# Reading an antibody interface on a Tannerella forsythia lipocalin-like protein

The antibody's variable domains cover a patch of strands and loops on a lipocalin-like domain-containing protein from Tannerella forsythia. This surface mixes charged side chains, hydrophobic groups and exposed backbone.

Target sequence: MKQQIILWIGALLLLTAAAGCEKKDQASSIEGKWSLIKKQGGFSEEKTFEINEVLCIFYSNGLVEVKTTLSPAPFLSEGTYKYSLTSEKVIIINGKSYEFSINQHQLRLIDNAVSDGDIFEFRKI

Starting binder: VH: EVQLVESGGGLVQPGGSLRLSCAASGFSISDFSMHWVRQAPGKGLEWVGAISSSGTKTNYADSVKGRFTISADTSKNTAYLQMNSLRAEDTAVYYCARPRKGGSFLVFGYWGQGTLVTVSS VL: DIQMTQSPSSLSASVGDRVTITCRASQVIDYFLAWYQQKPGKAPKLLIYAADDLESGVPSRFSGSGSGTDFTLTISSLQPEDFATYYCQQYYNYPPTFGQGTKVEIK

The two are predicted to dock like this:
Amino acid sequence: MKQQIILWIGALLLLTAAAGCEKKDQASSIEGKWSLIKKQGGFSEEKTFEINEVLCIFYSNGLVEVKTTLSPAPFLSEGTYKYSLTSEKVIIINGKSYEFSINQHQLRLIDNAVSDGDIFEFRKI
Amino acid sequence: EVQLVESGGGLVQPGGSLRLSCAASGFSISDFSMHWVRQAPGKGLEWVGAISSSGTKTNYADSVKGRFTISADTSKNTAYLQMNSLRAEDTAVYYCARPRKGGSFLVFGYWGQGTLVTVSS
Amino acid sequence: DIQMTQSPSSLSASVGDRVTITCRASQVIDYFLAWYQQKPGKAPKLLIYAADDLESGVPSRFSGSGSGTDFTLTISSLQPEDFATYYCQQYYNYPPTFGQGTKVEIK
Repeated sequence: MKQQIILWIGALLLLTAAAGCEKKDQASSIEGKWSLIKKQGGFSEEKTFEINEVLCIFYSNGLVEVKTTLSPAPFLSEGTYKYSLTSEKVIIINGKSYEFSINQHQLRLIDNAVSDGDIFEFRKI
Repeated sequence: EVQLVESGGGLVQPGGSLRLSCAASGFSISDFSMHWVRQAPGKGLEWVGAISSSGTKTNYADSVKGRFTISADTSKNTAYLQMNSLRAEDTAVYYCARPRKGGSFLVFGYWGQGTLVTVSS
Repeated sequence: DIQMTQSPSSLSASVGDRVTITCRASQVIDYFLAWYQQKPGKAPKLLIYAADDLESGVPSRFSGSGSGTDFTLTISSLQPEDFATYYCQQYYNYPPTFGQGTKVEIK
């Protein structure tokens, strides 16, 4: 079908770009499953979490799915949200800006620091 | 223009107390955490502690925890450092600092001129 | 606490020289590192945050690099007004901690 041909041409261009030109750091890729392990603010008590209590799944299509068994939700309520990377250091999730970093299998999200924001630490799973 | 002016430094004997003030202008201290950083003569910088923008939460370095108290009065746009049980090693210039706008609140974009505290018998 | 170690403790250089100062963290701090300049009798001045982001109003001869544990401040062409002590600071975890400083003297 015509749509299948377009998909093949698009996939070929992406594969050649990914294979030949793109410098990948697997530890810096946000796509995948992340389990919240720690939440703290500069002025809040540290809270720790078990693997799978709070999950964030970042998809390549710009969606992040949040799953949690906890109430109240320690990060975002259970649901699916839009995300975008505005730079290598800034991510927007559900219209809110976070400073972020990825280090090996750890993702750190820092809520807007000018107002005592929280730091969320995730482990890749 | 953002300005921070420290005052209240002076000479005090070991075991004494002092209260420092940090008068802020050009912004509201209800919008930013306020920090104290000290520098012993000829030495480097040491973060002392901070108060949250709400004025209700504090955090302190281990070296001063239990002896120093940070407070804020939003009506006067002023932060305070109450120093008790002072020791010779507390001798330093004390700066108040405010975070830069945007990003982490631990990146200090604005500093006062400092006020000298000397703890000596 | 995260210890920050600067090298060298001091250096002398001529106007126009390229100067590099290094900062090493005792653990991985990603890019959460700032650089400050302090002139004698003055408060510190923020130069660089997030390892390599230049603060507004800071001359472009200043640059930062590094991530993880090893960081560098570079002054591409030293000017007379760059005589100062330089401090790195991590802001990865509480408490924020500073390096011991690097004094830059103009010859």

Every structure and binding verdict here is a prediction from modelling, not a measurement. Residues are numbered sequentially along each chain, and those marked heavy or light belong to the binder. Each trial alters the reference, the best design so far.

## Trial 1

Problem: Do light Tyr31Ile and Phe32Lys compromise recognition of the target?

Solution: Yes, predicted recognition suffers. Light Tyr31 hydrogen-bonds to the backbone of target Lys89 and Phe100, while light Phe32 lies against target Glu99, Ser101, Arg108 and Ile110. Neither replacement holds a steady contact, and the pose shifts, suggesting that the rings help seat the binder.

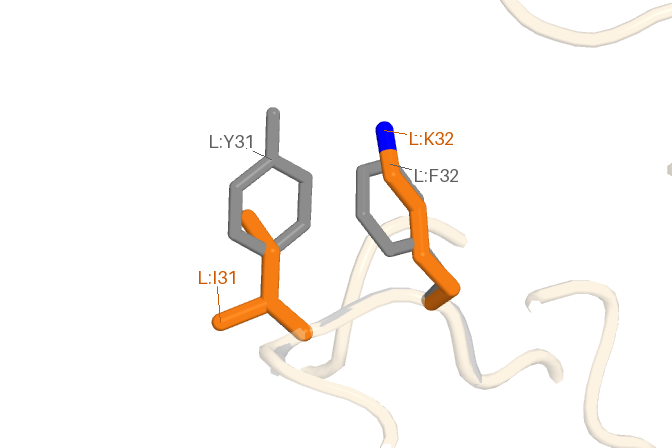
Light Tyr31Ile and Phe32Lys, with the old binder overlaid on the new pose and no target residue near enough to draw; close-ups show old side chains gray, new ones orange and target residues blue. Each close-up shows one of several predicted models, with close polar atoms joined by dashes; only those that persist from model to model count as bonds in the text.

## Trial 2

Problem: Are heavy Ser53Thr, heavy Gly102Lys and light Asn93Phe deleterious to binding?

Solution: Yes, the model finds them deleterious. Heavy position 53 loses its hydrogen bonds to target Asp116, and light position 93 trades one to target Arg108 for packing against target Gln40. Heavy Lys102 finds no steady partner. The lost polar bonds probably outweigh the added packing.

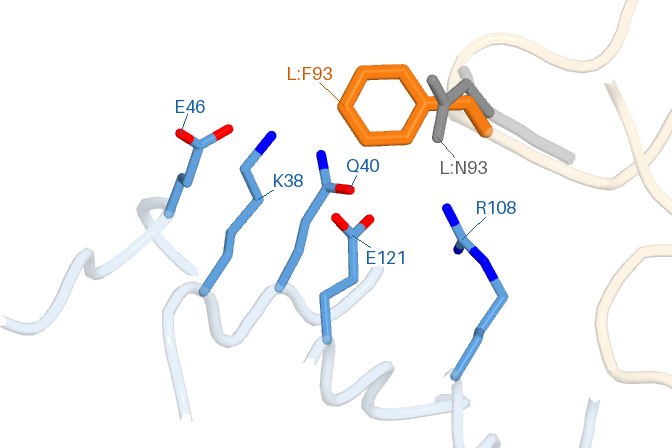
Light Asn93Phe near target Gln40 and Arg108.

## Trial 3

Problem: Do heavy Gly102Leu and light Ala50Trp leave binding unchanged?

Solution: No, predicted binding drops sharply, and no reliable pose emerges. Heavy Gly102 has no steady contact to lose, but light Ala50 sits against target Lys89 and bonds to it through its backbone. Tryptophan may be too large there, though either replacement could be responsible.

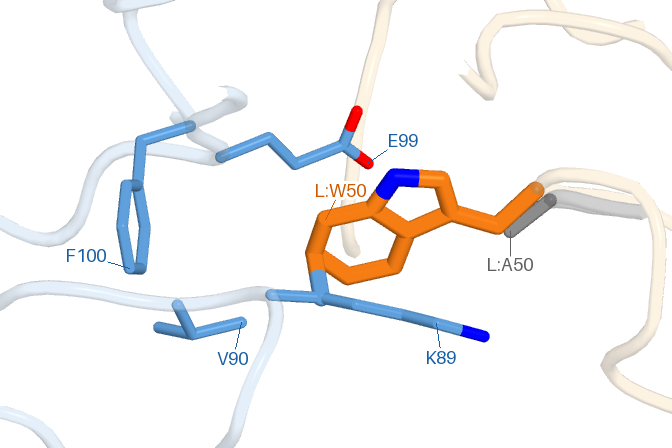
Light Ala50Trp near target Lys89, Val90, Glu99 and Phe100.

## Trial 4

Problem: How would binding shift with heavy Ser33Arg, heavy Phe105Val and light Tyr92Phe?

Solution: It would likely weaken greatly. In the reference, these positions meet target Phe43, Gly42 and Arg108, respectively. A long, charged arginine might crowd target Phe43, but the variant's placement is too uncertain to tell.

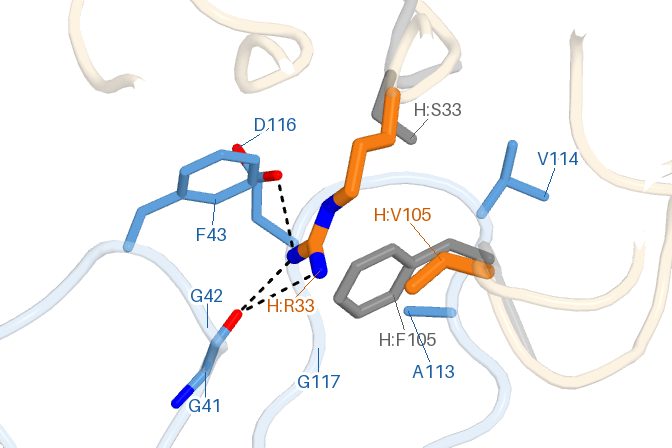
Heavy Ser33Arg and Phe105Val near target Gly42, Phe43 and Asp116.

## Trial 5

Problem: Do heavy Lys101Asn and Gly103Tyr compromise recognition?

Solution: No, predicted recognition improves, and this design becomes the reference. Heavy position 101 has no steady contact either way. Heavy Gly103 only grazes the target, whereas tyrosine rests against target Val90 and Ser97, plausibly covering unused surface. Hydrogen bonds also appear from heavy Ser104 to target Glu99 and from light Asn93 to target Gln40, although heavy Phe105 leaves target Gly42.

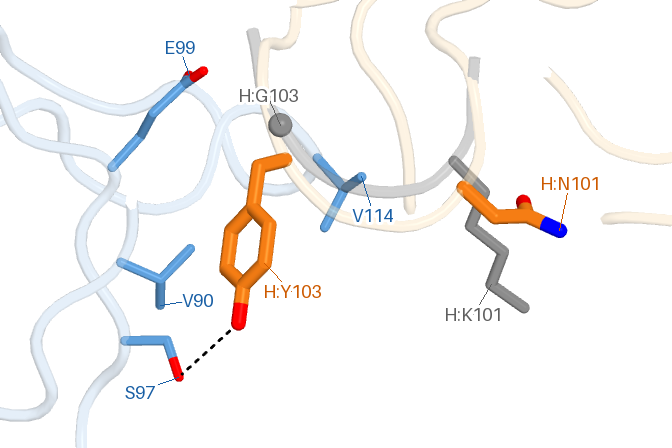
Heavy Gly103Tyr and Lys101Asn with target Val90, Ser97, Glu99 and Val114.

## Trial 6

Problem: Are heavy Ser53Ile, light Tyr31Ser and light Tyr91Asn deleterious to binding?

Solution: Yes, they are predicted to hurt. Heavy Ile53 has no hydroxyl and loses the bonds to target Asp116. Light Ser31 appears too short to reach the tyrosine's partners, and light Asn91 gives up a faint contact with target Glu99.

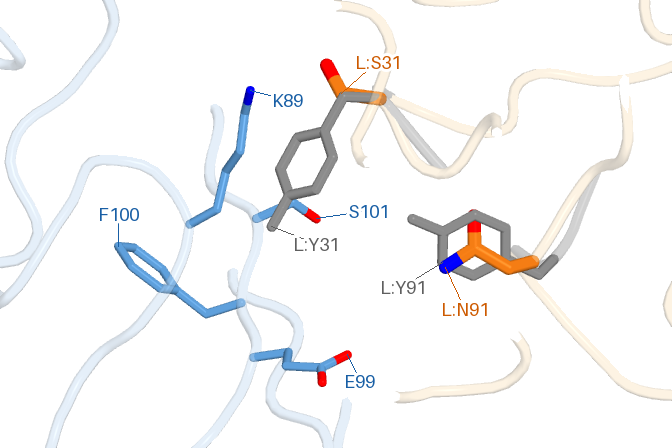
Light Tyr31Ser and Tyr91Asn near target Lys89, Glu99, Phe100 and Ser101.

## Trial 7

Problem: Do heavy Phe105His and light Asp53Ser leave binding unchanged?

Solution: Yes, predicted binding is about the same, and the reference stays. Heavy His105 settles against target Ile110, where phenylalanine only skims nearby residues. Light Ser53 forfeits a salt bridge to target Lys89. The effects may cancel, or the bridge from light Asp52 may suffice.

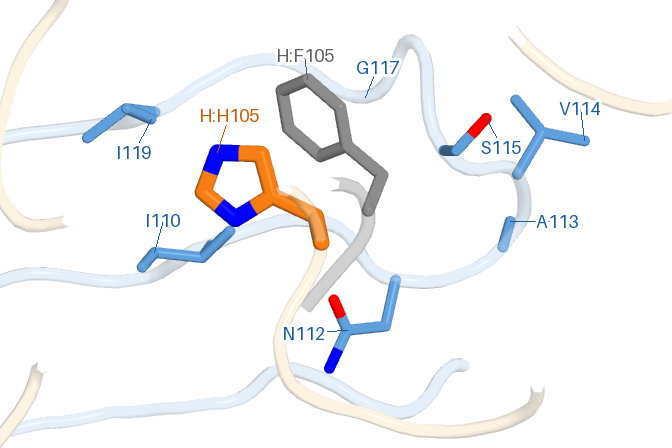
Heavy Phe105His near target Ile110, Ala113 and Gly117.

## Trial 8

Problem: How would binding shift with heavy Thr58Val, light Tyr31Ala and light Asp53Thr?

Solution: It would likely weaken greatly. Heavy position 58 stays marginal to target Phe43. Light Ala31 loses the tyrosine's packing and hydrogen bonds, and light Thr53 loses the salt bridge. Both losses involve target Lys89, and a new bond from light Tyr91 to target Glu99 apparently cannot compensate.

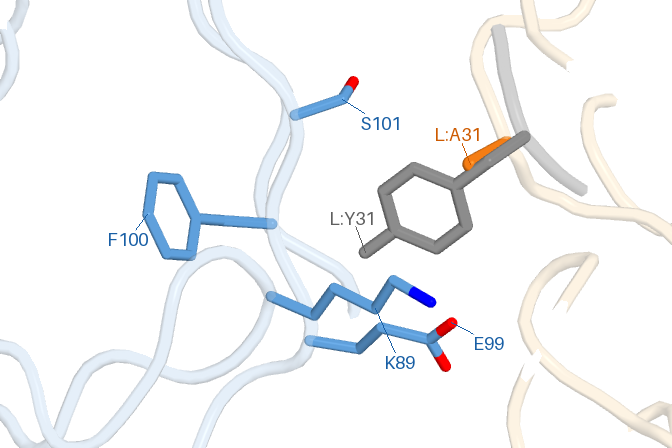
Light Tyr31Ala near target Lys89, Glu99, Phe100 and Ser101.

## Trial 9

Problem: Do heavy Ser52Asn and Ser54Asp compromise recognition?

Solution: No, predicted recognition is essentially unaffected, and the reference stays. Heavy Asn52 keeps serine's contacts with target Phe43 and Asp116 and adds a hydrogen bond to the latter. Heavy Asp54 brings a negative charge near that same aspartate, perhaps offsetting the gain.

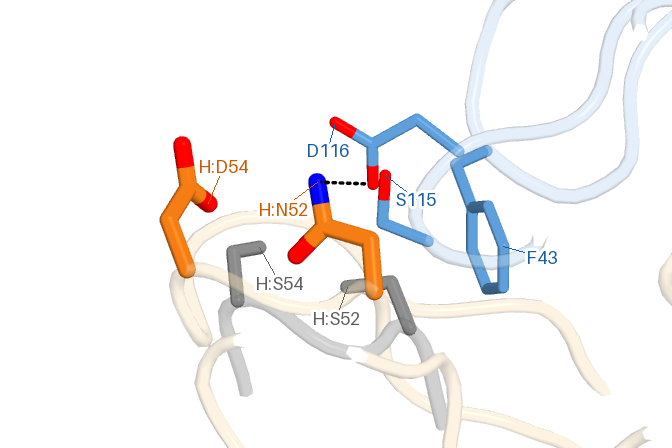
Heavy Ser52Asn and Ser54Asp beside target Phe43, Ser115 and Asp116.

## Trial 10

Problem: Are heavy Ser33Pro, light Asp52Ser and light Tyr94Arg deleterious to binding?

Solution: Yes, modelled binding weakens. Heavy Pro33 still meets target Phe43, but light Ser52 reduces a salt bridge with target Lys89 to a hydrogen bond. Light Arg94 only brushes target Gly41 and Gly42, whose exposed backbone probably suits tyrosine's flat ring better.

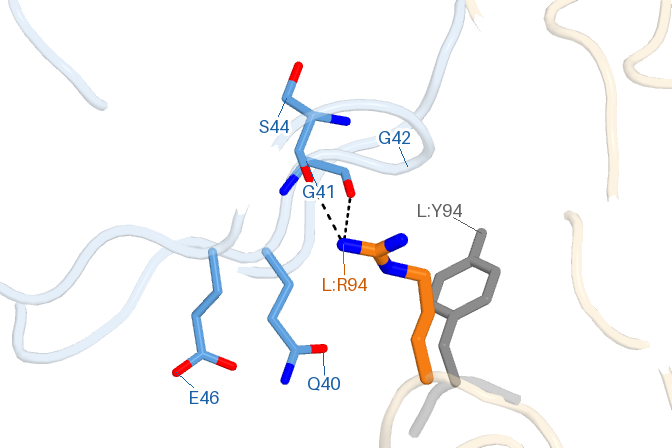
Light Tyr94Arg beside target Gln40, Gly41 and Gly42.

## Trial 11

Problem: Do heavy Tyr103Asn, light Asp30Glu and light Ala50Leu leave binding unchanged?

Solution: No, predicted binding falls steeply. Heavy Asn103 leaves target Ser97 but keeps Val90 and gains Glu99 and Asn112. Light Glu30 still bonds to target Ser101, with less packing. Light Leu50 reaches target Glu99, while light Tyr31 loses its packing against target Glu99 and Phe100 and its bond to Lys89. The leucine may be crowding that tyrosine.

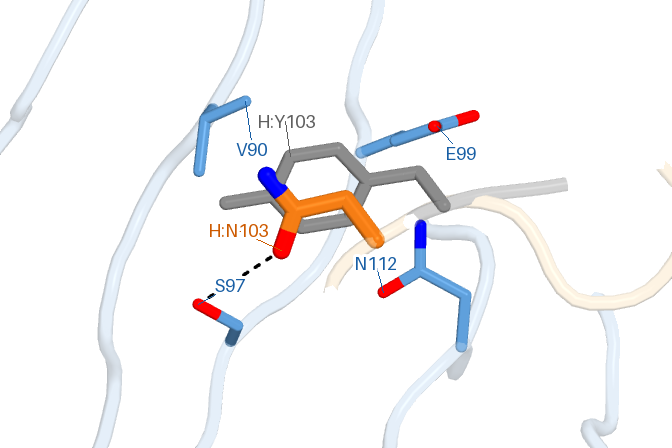
Heavy Tyr103Asn among target Val90, Ser97, Glu99 and Asn112.

## Trial 12

Problem: How would binding shift with heavy Phe32Tyr, Ile51Leu and Gly102Arg?

Solution: It would likely weaken. Heavy position 32 loses its contact with target Val114, which heavy Arg102 now meets, while heavy position 51 remains peripheral. Heavy Tyr103 leaves target Val90 and heavy Ser104 loses its bond to target Glu99, suggesting that the loop is disturbed when glycine goes.

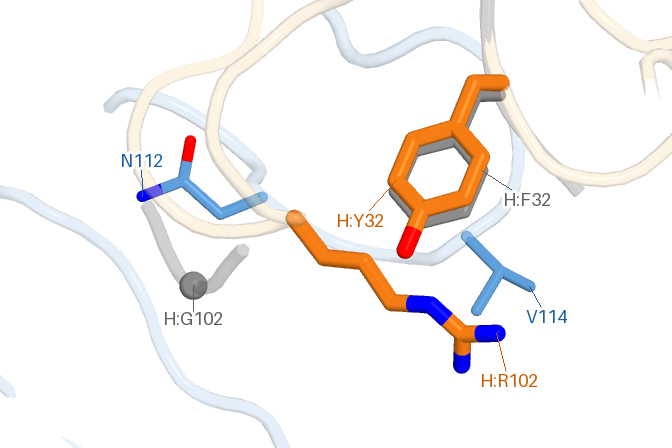
Heavy Gly102Arg and Phe32Tyr near target Asn112 and Val114.

## Trial 13

Problem: Do heavy Ala50Leu, heavy Ser52Asp and light Asp30Phe compromise recognition?

Solution: Yes, predicted recognition suffers severely, and the model cannot place the binder with confidence. Heavy Ala50 and Ser52 adjoin target Phe43, where leucine may crowd the ring and aspartate may repel nearby target Asp116. Phenylalanine cannot reproduce light Asp30's hydrogen bond to target Ser101.

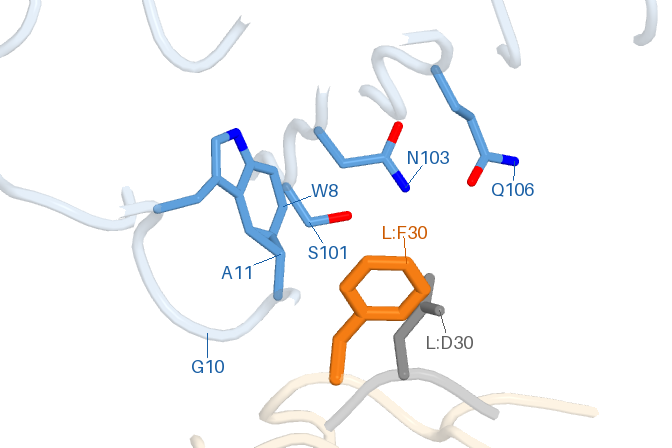
Light Asp30Phe near target Ser101, Asn103 and Gln106.

## Trial 14

Problem: Are heavy Asp31Glu, light Tyr31Gln and light Tyr92Gln deleterious to binding?

Solution: Yes, they are computed to be deleterious. Heavy position 31 stays at the fringe. Light Gln31 keeps contact with target Lys89 and a bond to target Phe100, but covers less than tyrosine. Light Gln92 still engages target Arg108, though without the backbone bond. A new salt bridge from light Asp30 to that arginine seems insufficient compensation.

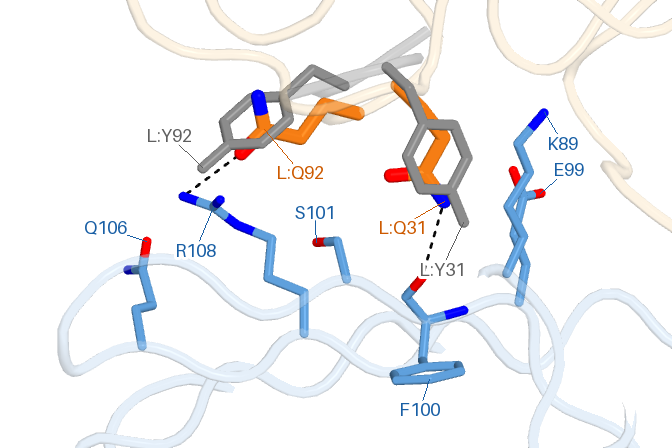
Light Tyr31Gln and Tyr92Gln with target Lys89, Phe100 and Arg108.

## Trial 15

Problem: Do heavy Ser52Asn, heavy Ser104Gly and light Tyr91Arg leave binding unchanged?

Solution: No, predicted binding rises greatly, making this the reference. Heavy Asn52 keeps contact with target Phe43 but leaves Asp116. Heavy Gly104 gives up serine's bond to target Glu99, while light Arg91 forms a salt bridge with that glutamate, which tyrosine hardly reaches. Heavy Pro99 and Phe105 gain contacts with target Ser115 and Ile119, respectively. The charge pair is a plausible driver, perhaps given room by glycine, but no trial isolates it.

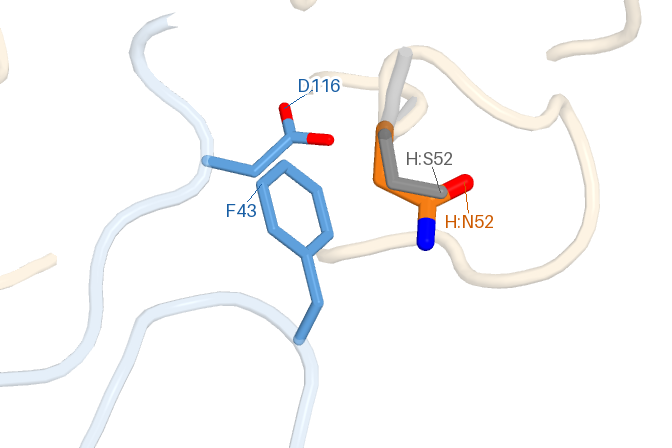
Heavy Ser52Asn beside target Phe43 and Asp116.

## What this target wants

The best design carries heavy Ser52Asn, Lys101Asn, Gly103Tyr and Ser104Gly, plus light Tyr91Arg. Its interface is confidently modelled, and its predicted binding far exceeds that of the start.

Final binder: VH: EVQLVESGGGLVQPGGSLRLSCAASGFSISDFSMHWVRQAPGKGLEWVGAINSSGTKTNYADSVKGRFTISADTSKNTAYLQMNSLRAEDTAVYYCARPRNGYGFLVFGYWGQGTLVTVSS VL: DIQMTQSPSSLSASVGDRVTITCRASQVIDYFLAWYQQKPGKAPKLLIYAADDLESGVPSRFSGSGSGTDFTLTISSLQPEDFATYYCQQRYNYPPTFGQGTKVEIK

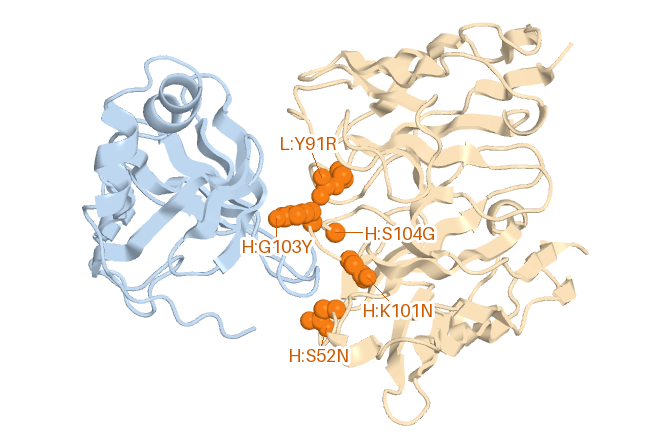
The final complex, with the target pale blue, the binder pale orange and side chains that differ from the start as orange spheres.

The predictions favor aromatic side chains at light 31, 32, 92 and 94 and heavy 103. Light Tyr31 has the most consistent support, since every design replacing it fares worse, though always alongside other replacements.

They also favor complementary charges: light Arg91 facing target Glu99, and light Asp52 and Asp53 facing target Lys89, although the latter bridge may be expendable. Hydrogen bonds come from heavy Ser53 to target Asp116, light Asp30 to target Ser101 and Asn103, and light Asn93 to target Gln40 and Arg108. Compact residues at heavy 33, 50 and 52 accommodate target Phe43.

With the caution that replacements are tested in groups, the predictions argue against adding bulk at light 50 or heavy 50, replacing heavy Gly102 with a large side chain, and trading established hydrogen bonds for hydrophobic groups.